Designing a nanobody against a Micromonospora flavin reductase

The surface covered by this nanobody lay mostly along a loop near the start of the target chain, with a later loop and neighboring helices alongside. It offered nonpolar side chains, exposed backbone and arginines. The target was a flavin reductase from Micromonospora, and the sequence used may represent just one domain.

Target sequence: MIARPRPHLPMRPAWLCRNCAAPWPCGPAQLALAAEFYGHSIALAFYLAASMQEAIDDAYGLGLCPDLPALHARFLGWLSLARRSHR

Starting nanobody: QVQLVESGGGSVQPGESLRLSCQASGRSIRLIAMAWYRQAPGKQRELVARITSDGRTDYGDSAWGRFTISRDNTRNTVYLQMTSLNVEDTAVYYCNGQLLTASSGGLAEQYWGRGTQVTVSS

Co-folded model of the target and the binder:
């Protein structure tokens, strides 16, 4: 197995960051994603929307009723602020 | 509401083994994952190992090939078997427990133990 630093990735089904245990995407994860998807903001939005849908599915699989507006703000709300910061 | 109690830490020599335990107690709350993190002096807390309620495991870089996490659902207990210990493994090891609330909004609750010291010295 190739040993390398583990990035700030989500732990399912809780969707906490594996490295720092903060709700994913944590601050470092947001920075890493913004860098990885530099110049590809539509692809980043799609990736995060798909991730949010997986979190919704995970919550339903556990018998929970997720707060969809809160999940939307958590996964996608930072994207418009990040774009403004780069203008 | 959930308490996590670590045990099994101590002082050992390089090459020896230790087994850490973490028992969850409290109200009838279903933990969906439990994990071990560690923090050495002057370093950031890092993942050692994690196990989900359905048995999937994930290991941090520091645990590579030497540590095994396991769980006993009947006792709400997870174990960390550590082998081939070296000086770099000296740290406080923290148990972490995770659950989603009934109306989580995508937020997970998490609980931390007090930590147990592991010291590896010759």
């Amino acid at each position: 197995m190739i040993a390398r630093p583990r990035p700030h990735l989500p732990m399912r089904p809780a969707w906490l960051c594996r490295n720092c245990a903060a709700p994913w995407p944590c601050g470092p994860a947001q920075l890493a994603l913004a860098a990885e998807f530099y110049g590809h903001s539509i692809a980043l939005a799609f990736y995060l929307a798909a991730s949010m849908q997986e979190a919704i599915d995970d919550a339903y699989g556990l018998g929970l009723c997720p707060d969809l507006p809160a999940l939307h703000a958590r996964f996608l709300g930072w994207l418009s602020l990040a774009r403004r910061s780069h203008r | 509401q959930v308490q996590l109690v670590e045990s099994g830490g101590g002082s050992v020599q390089p090459g020896e083994s230790l087994r850490l335990s973490c028992q969850a107690s409290g109200r009838s709350i279903r933990l969906i994952a439990m994990a071990w993190y560690r923090q050495a002096p002057g370093k950031q807390r890092e993942l050692v190992a994690r196990i989900t309620s359905d048995g999937r495991t994930d290991y941090g870089d520091s645990a590579w090939g030497r540590f095994t996490i396991s769980r006993d659902n009947t006792r709400n207990t997870v174990y960390l078997q550590m082998t081939s210990l070296n000086v770099e493994d000296t740290a406080v090891y923290y148990c972490n427990g995770q659950l989603l609330t009934a109306s989580s909004g995508g937020l997970a609750e998490q609980y931390w133990g007090r930590g147990t010291q592991v010291t590896v010295s010759s």

All structures and binding outcomes described here were computed, and none was measured. Residues are numbered sequentially along each chain, not by an antibody convention.

In the starting model, the binder's third binding loop, CDR3, lay across target A14, L16, A21, L62 and L64, while CDR2 and framework residues gathered around target R18. Each round edited the incumbent, meaning the best design so far, and was judged against it.

Round 1. G106N replaced a CDR3 glycine that only grazed target R74. Predicted binding showed a large gain over the starting design, and the variant became the incumbent. The asparagine itself still only grazed R74, but the backbone of binder G105 now hydrogen-bonded to that arginine. Binder R45 also gained a hydrogen bond to the backbone of target C20, and binder L100 reached target P13, although binder I32 left target A14. Asparagine is less flexible than glycine, so it may have helped indirectly by settling the loop.

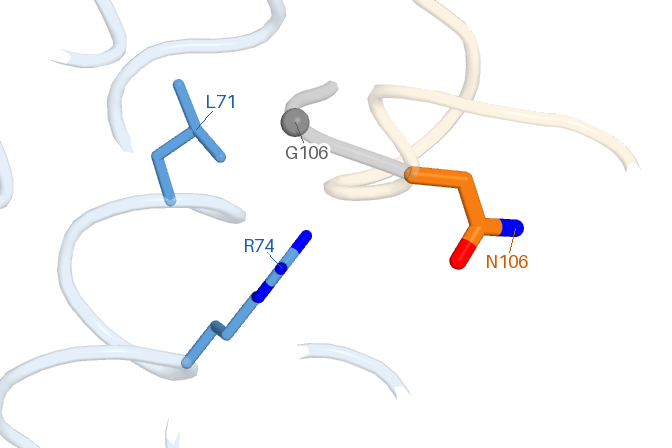
G106N beside target L71 and R74, with the old side chain in gray, the new one in orange and target residues in blue. These views use one predicted model apiece and draw its polar contacts as dashes; the text follows the consensus of the predictions, so the two can differ.

Round 2. L100S changed the CDR3 leucine that rested against target P13, A14 and L62. The variant's predicted affinity was far lower than the incumbent's. No reliable bound arrangement emerged, so there were no new contacts to interpret. A small polar serine probably could not cover this nonpolar patch.

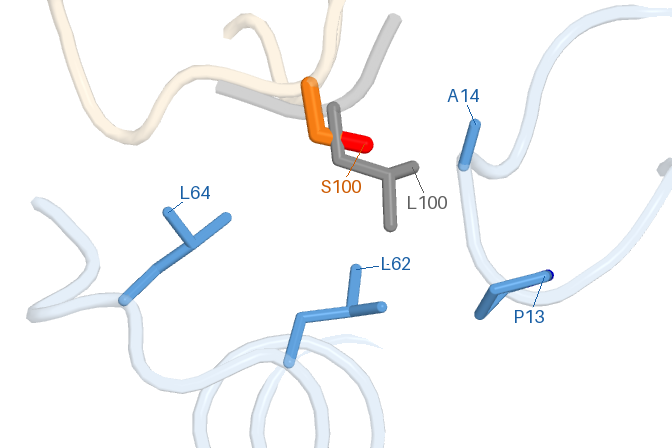
L100S with target P13, A14, L62 and L64.

Round 3. L100Y put tyrosine in place of the same leucine over target P13, A14 and L62. The computed effect on binding was unfavorable. Tyrosine kept those contacts and added target L64. Elsewhere, binder D58 settled against target R18, while binder Y37 lost its packing with target A21. Reaching more of the target did not help, perhaps because a flat ring fitted the patch less well than a branched chain.

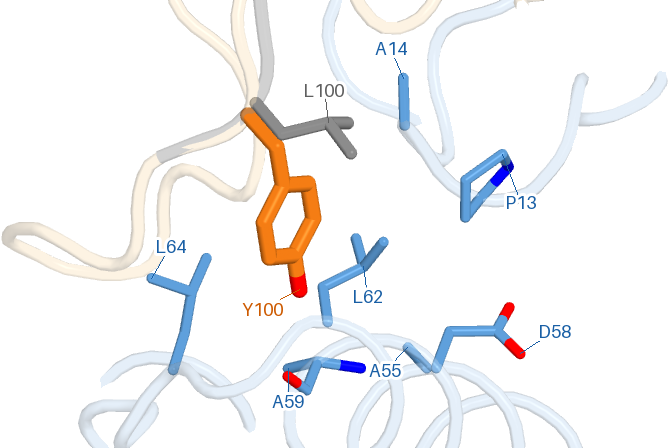
L100Y among target residues including P13, A14, L62 and L64.

Round 4. R50T shortened a CDR2 arginine that leaned on target M11. After this edit, the binder was expected to bind more loosely. Threonine scarcely reached M11, and binder Y37 lost its hydrogen bond to the backbone of target R18. Binder L100 also traded target P13 for L64. Arginine has a long hydrocarbon stem that can lie against methionine, and that reach was probably useful here.

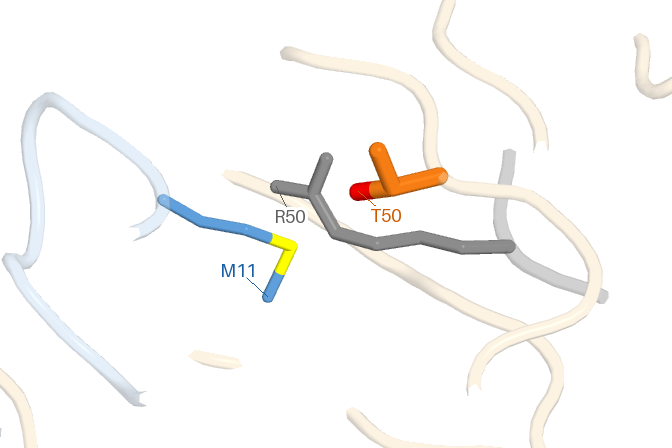
R50T next to target M11.

Round 5. G105A and L107M were made together in CDR3. The glycine's backbone had hydrogen-bonded to target R74, and the leucine had touched target W15 and L71. The modelled result was a loss relative to the incumbent. Methionine kept leucine's partners and added target A55 and A59, but alanine lost the hydrogen bond and merely brushed target A70 and R74. Binder N106 gained target P23, while binder L100 slipped off target P13 and A14. The loop may have shifted unfavorably, though neither edit could be blamed separately.

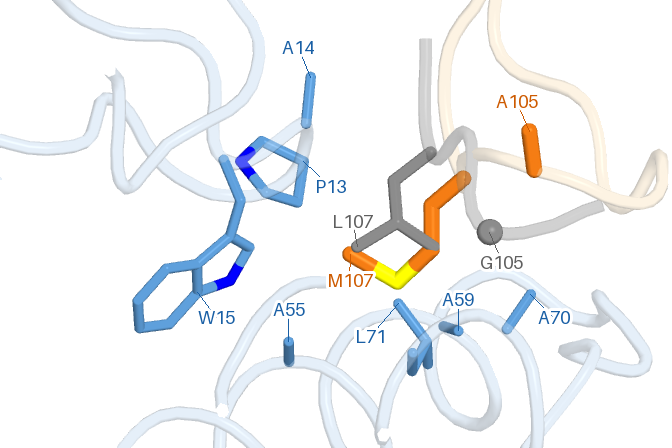
G105A and L107M with target residues including W15, A55, A59, A70 and L71.

Round 6. L100W placed the largest side chain where binder leucine had met target P13, A14 and L62. Affinity, as computed, fell far below that of the incumbent. The variant could not be placed on the target with confidence. Excess bulk was a plausible cause, but no dependable contacts were available to support it.

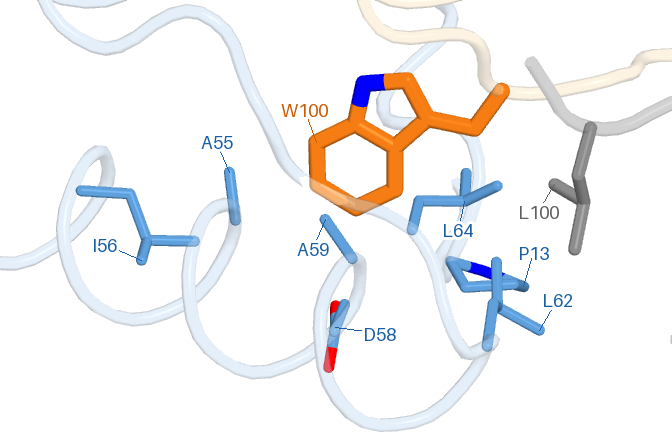
L100W with target residues including P13, A55, A59, L62 and L64.

Round 7. L100F exchanged that leucine, still against target P13, A14 and L62, for phenylalanine. The predicted effect was unfavorable. The ring held P13 and L62 but lost A14, while binder L107 gained target A55. Since phenylalanine lacks tyrosine's hydroxyl and also fell short, shape seemed to matter here as well as nonpolar character.

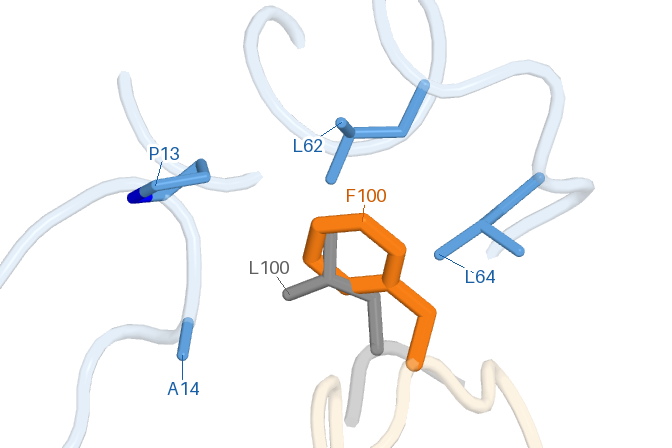
L100F beside target P13, A14, L62 and L64.

Round 8. Q110W replaced a CDR3 glutamine that lay against target L16 and hydrogen-bonded to the backbone of target A21. The edited binder was predicted to bind much more loosely. Its position on the target was too uncertain for contacts to be read. A rigid indole probably could not reproduce the slim amide's combination of packing and hydrogen bonding.

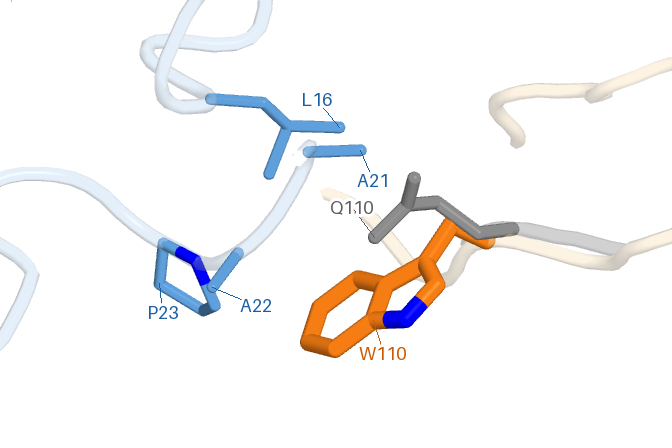
Q110W with target L16, A21, A22 and P23.

Round 9. S104G removed a CDR3 serine side chain that made only glancing contact with target D67 and A70. Modelled binding showed a gain, and the edit joined G106N in the incumbent. Glycine remained just as marginal to the interface, and nothing changed elsewhere, so the contacts did not explain the result. Glycine may have allowed a more comfortable turn in the loop.

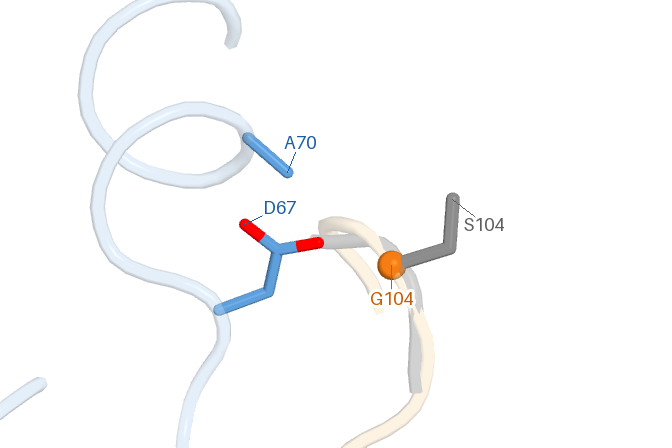
S104G near target D67 and A70.

Round 10. L100W was made in the incumbent carrying G104, where the leucine still touched target P13, A14 and L62. Predicted affinity was much lower. Tryptophan retained those partners, while binder L107 replaced binder A108 against target A14. The contacts gave little explanation for so large a loss, though the ring may have crowded the loop.

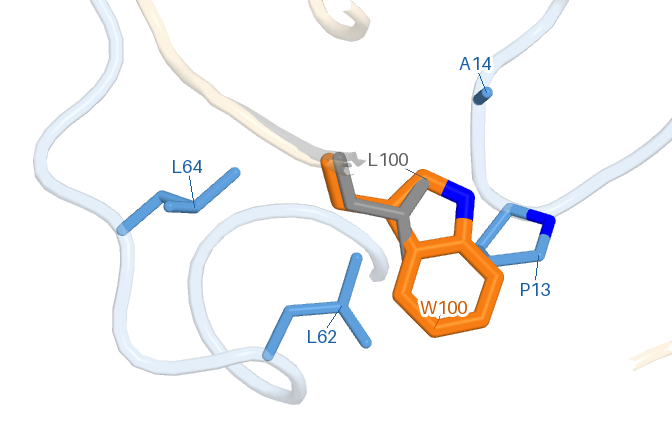
L100W against target P13, A14, L62 and L64.

Round 11. Q98E turned a CDR3 glutamine resting on target L16 into its negatively charged counterpart. The computed effect was strongly unfavorable. Glutamate still touched L16, but binder Y37 lost its hydrogen bond to the backbone of target R18, and binder L100 and A108 left target P13 and A14, respectively. With size almost unchanged, the likely cost was placing a charge against a nonpolar surface, partly shielded from water.

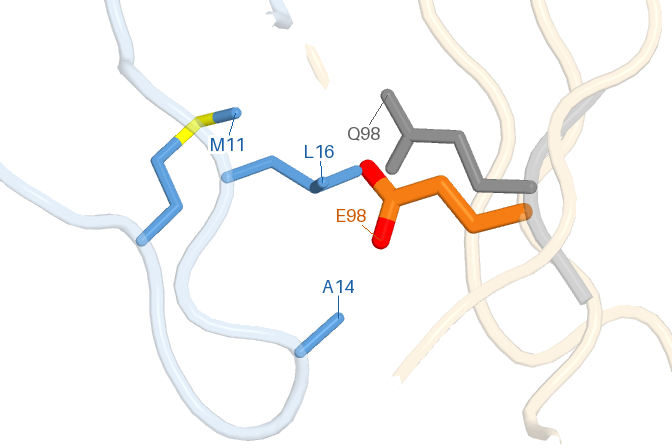
Q98E with target M11, A14 and L16.

Round 12. Q110I substituted isoleucine for the binder glutamine that touched target L16 and hydrogen-bonded to the backbone of target A21. Afterward, the binder was expected to hold the target far more loosely. Isoleucine kept L16, but its side chain could not make the hydrogen bond. Binder L100 lost target P13 and A14, and binder L107 moved from target W15 to A14. Together with round 8, this suggested that the glutamine's amide helped anchor CDR3.

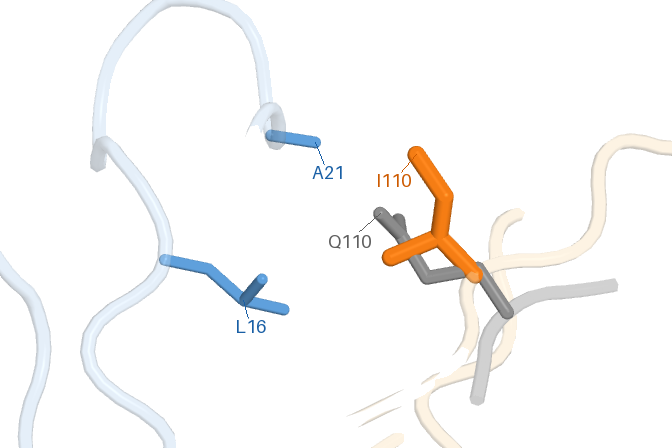
Q110I beside target L16 and A21.

Round 13. Y59I in CDR2 came together with E109K in CDR3. The tyrosine had hydrogen-bonded through its backbone to target R18, whereas the glutamate had no lasting contact with the target. The predicted result was a gain, and both edits entered the incumbent. Isoleucine preserved the backbone bond, lysine likewise found no steady partner, and binder A108 lost target A14. These contacts did not account for the improvement, and the credit could not be assigned to either edit.

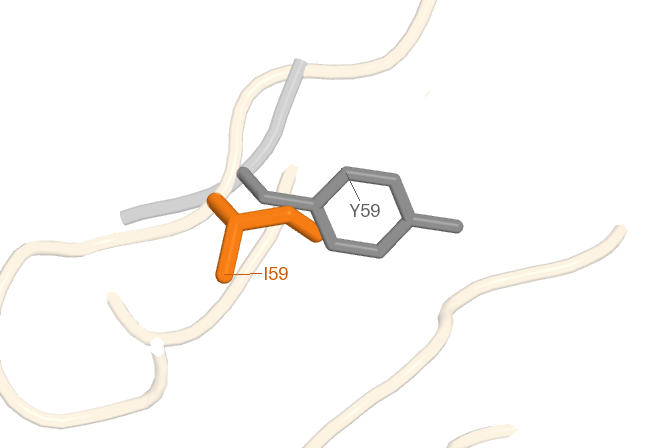
Y59I, with no target residue near enough to be drawn.

Round 14. L100W was applied to this updated incumbent, whose leucine again covered target P13, A14 and L62. The variant's modelled affinity was far lower. Tryptophan kept P13 and L62 but lost A14, and binder L107 exchanged target W15 for A14. The large ring probably disturbed the seating of the surrounding loop.

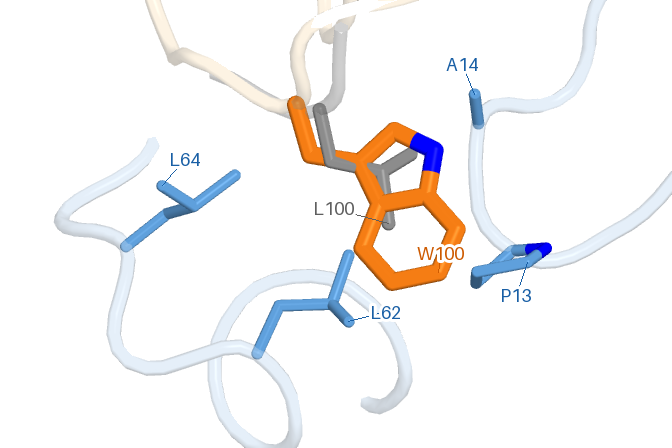
L100W alongside target P13, A14, L62 and L64.

Round 15. A102M lengthened a CDR3 alanine that sat against target L64. Its effect on predicted binding was strongly unfavorable. Methionine kept L64 and reached target P66, D67 and L71, while binder L107 added target A14 and A59. The added contacts did not explain the loss. One possibility was that accommodating a long, flexible chain cost more than its packing returned.

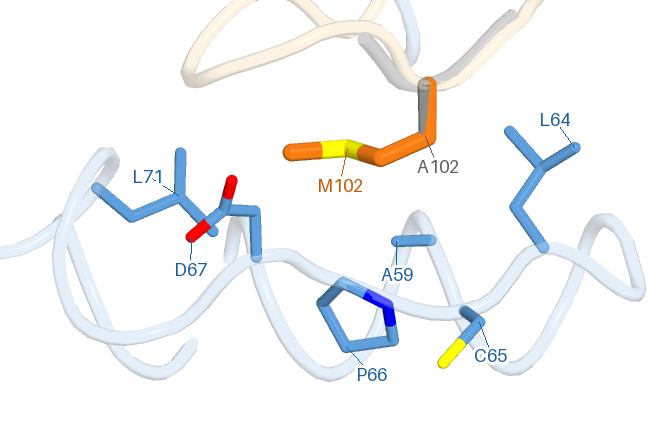
A102M with target A59, L64, C65, P66, D67 and L71.

Round 16. L100W was paired with T101V in CDR3. The leucine had rested on target P13, A14 and L62, and the threonine had only skimmed target L64. With both edits, the binder was predicted to bind more loosely, so the incumbent stayed. Valine also only skimmed L64, tryptophan lost A14, and binder L107 again moved from target W15 to A14. The loss was milder than in round 14, so valine may have offset part of the tryptophan's cost, although the contacts did not show how and T101V was never tried alone.

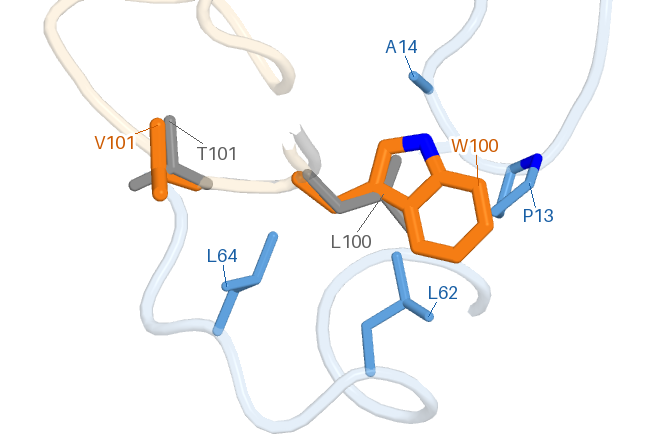
L100W and T101V with target P13, A14, L62 and L64.

The best design overall was the incumbent from round 13, carrying Y59I, S104G, G106N and E109K. Its predicted binding was far better than that of the starting nanobody, and its interface was modelled with moderate confidence.

Final nanobody: QVQLVESGGGSVQPGESLRLSCQASGRSIRLIAMAWYRQAPGKQRELVARITSDGRTDIGDSAWGRFTISRDNTRNTVYLQMTSLNVEDTAVYYCNGQLLTASGGNLAKQYWGRGTQVTVSS

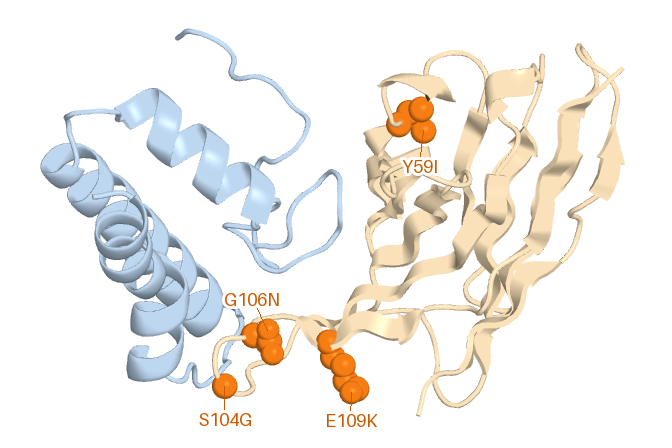
The whole final complex, with the target in pale blue, the binder in pale orange and side chains that differ from the start as orange spheres.

Against this target, the predictions favored a CDR3 with closely fitting side chains of modest size. Binder L100 suited target P13, A14 and L62, and small binder A102 suited target L64. Neutral binder Q98 and Q110 were preferred against target L16, with Q110 also bonding to the backbone of target A21. Binder L107 covered target W15, A55 and L71. Glycine at binder position 104 and asparagine at 106 were favored, probably for loop shape, on either side of the G105 backbone bond to target R74.

Outside CDR3, the predictions favored the long binder R50 against target M11. Binder Y37, R45, L47, D58, W112 and the backbone of I59 held the target stretch from R18 to A21, although among these only position 59 was edited, and I59 was supported only together with K109. The changes to avoid, by these predictions, were serine or an aromatic ring at binder position 100, a negative charge at 98, a long side chain at 102, a short one at 50, the G105A and L107M pair, and a hydrophobic replacement for the amide at 110.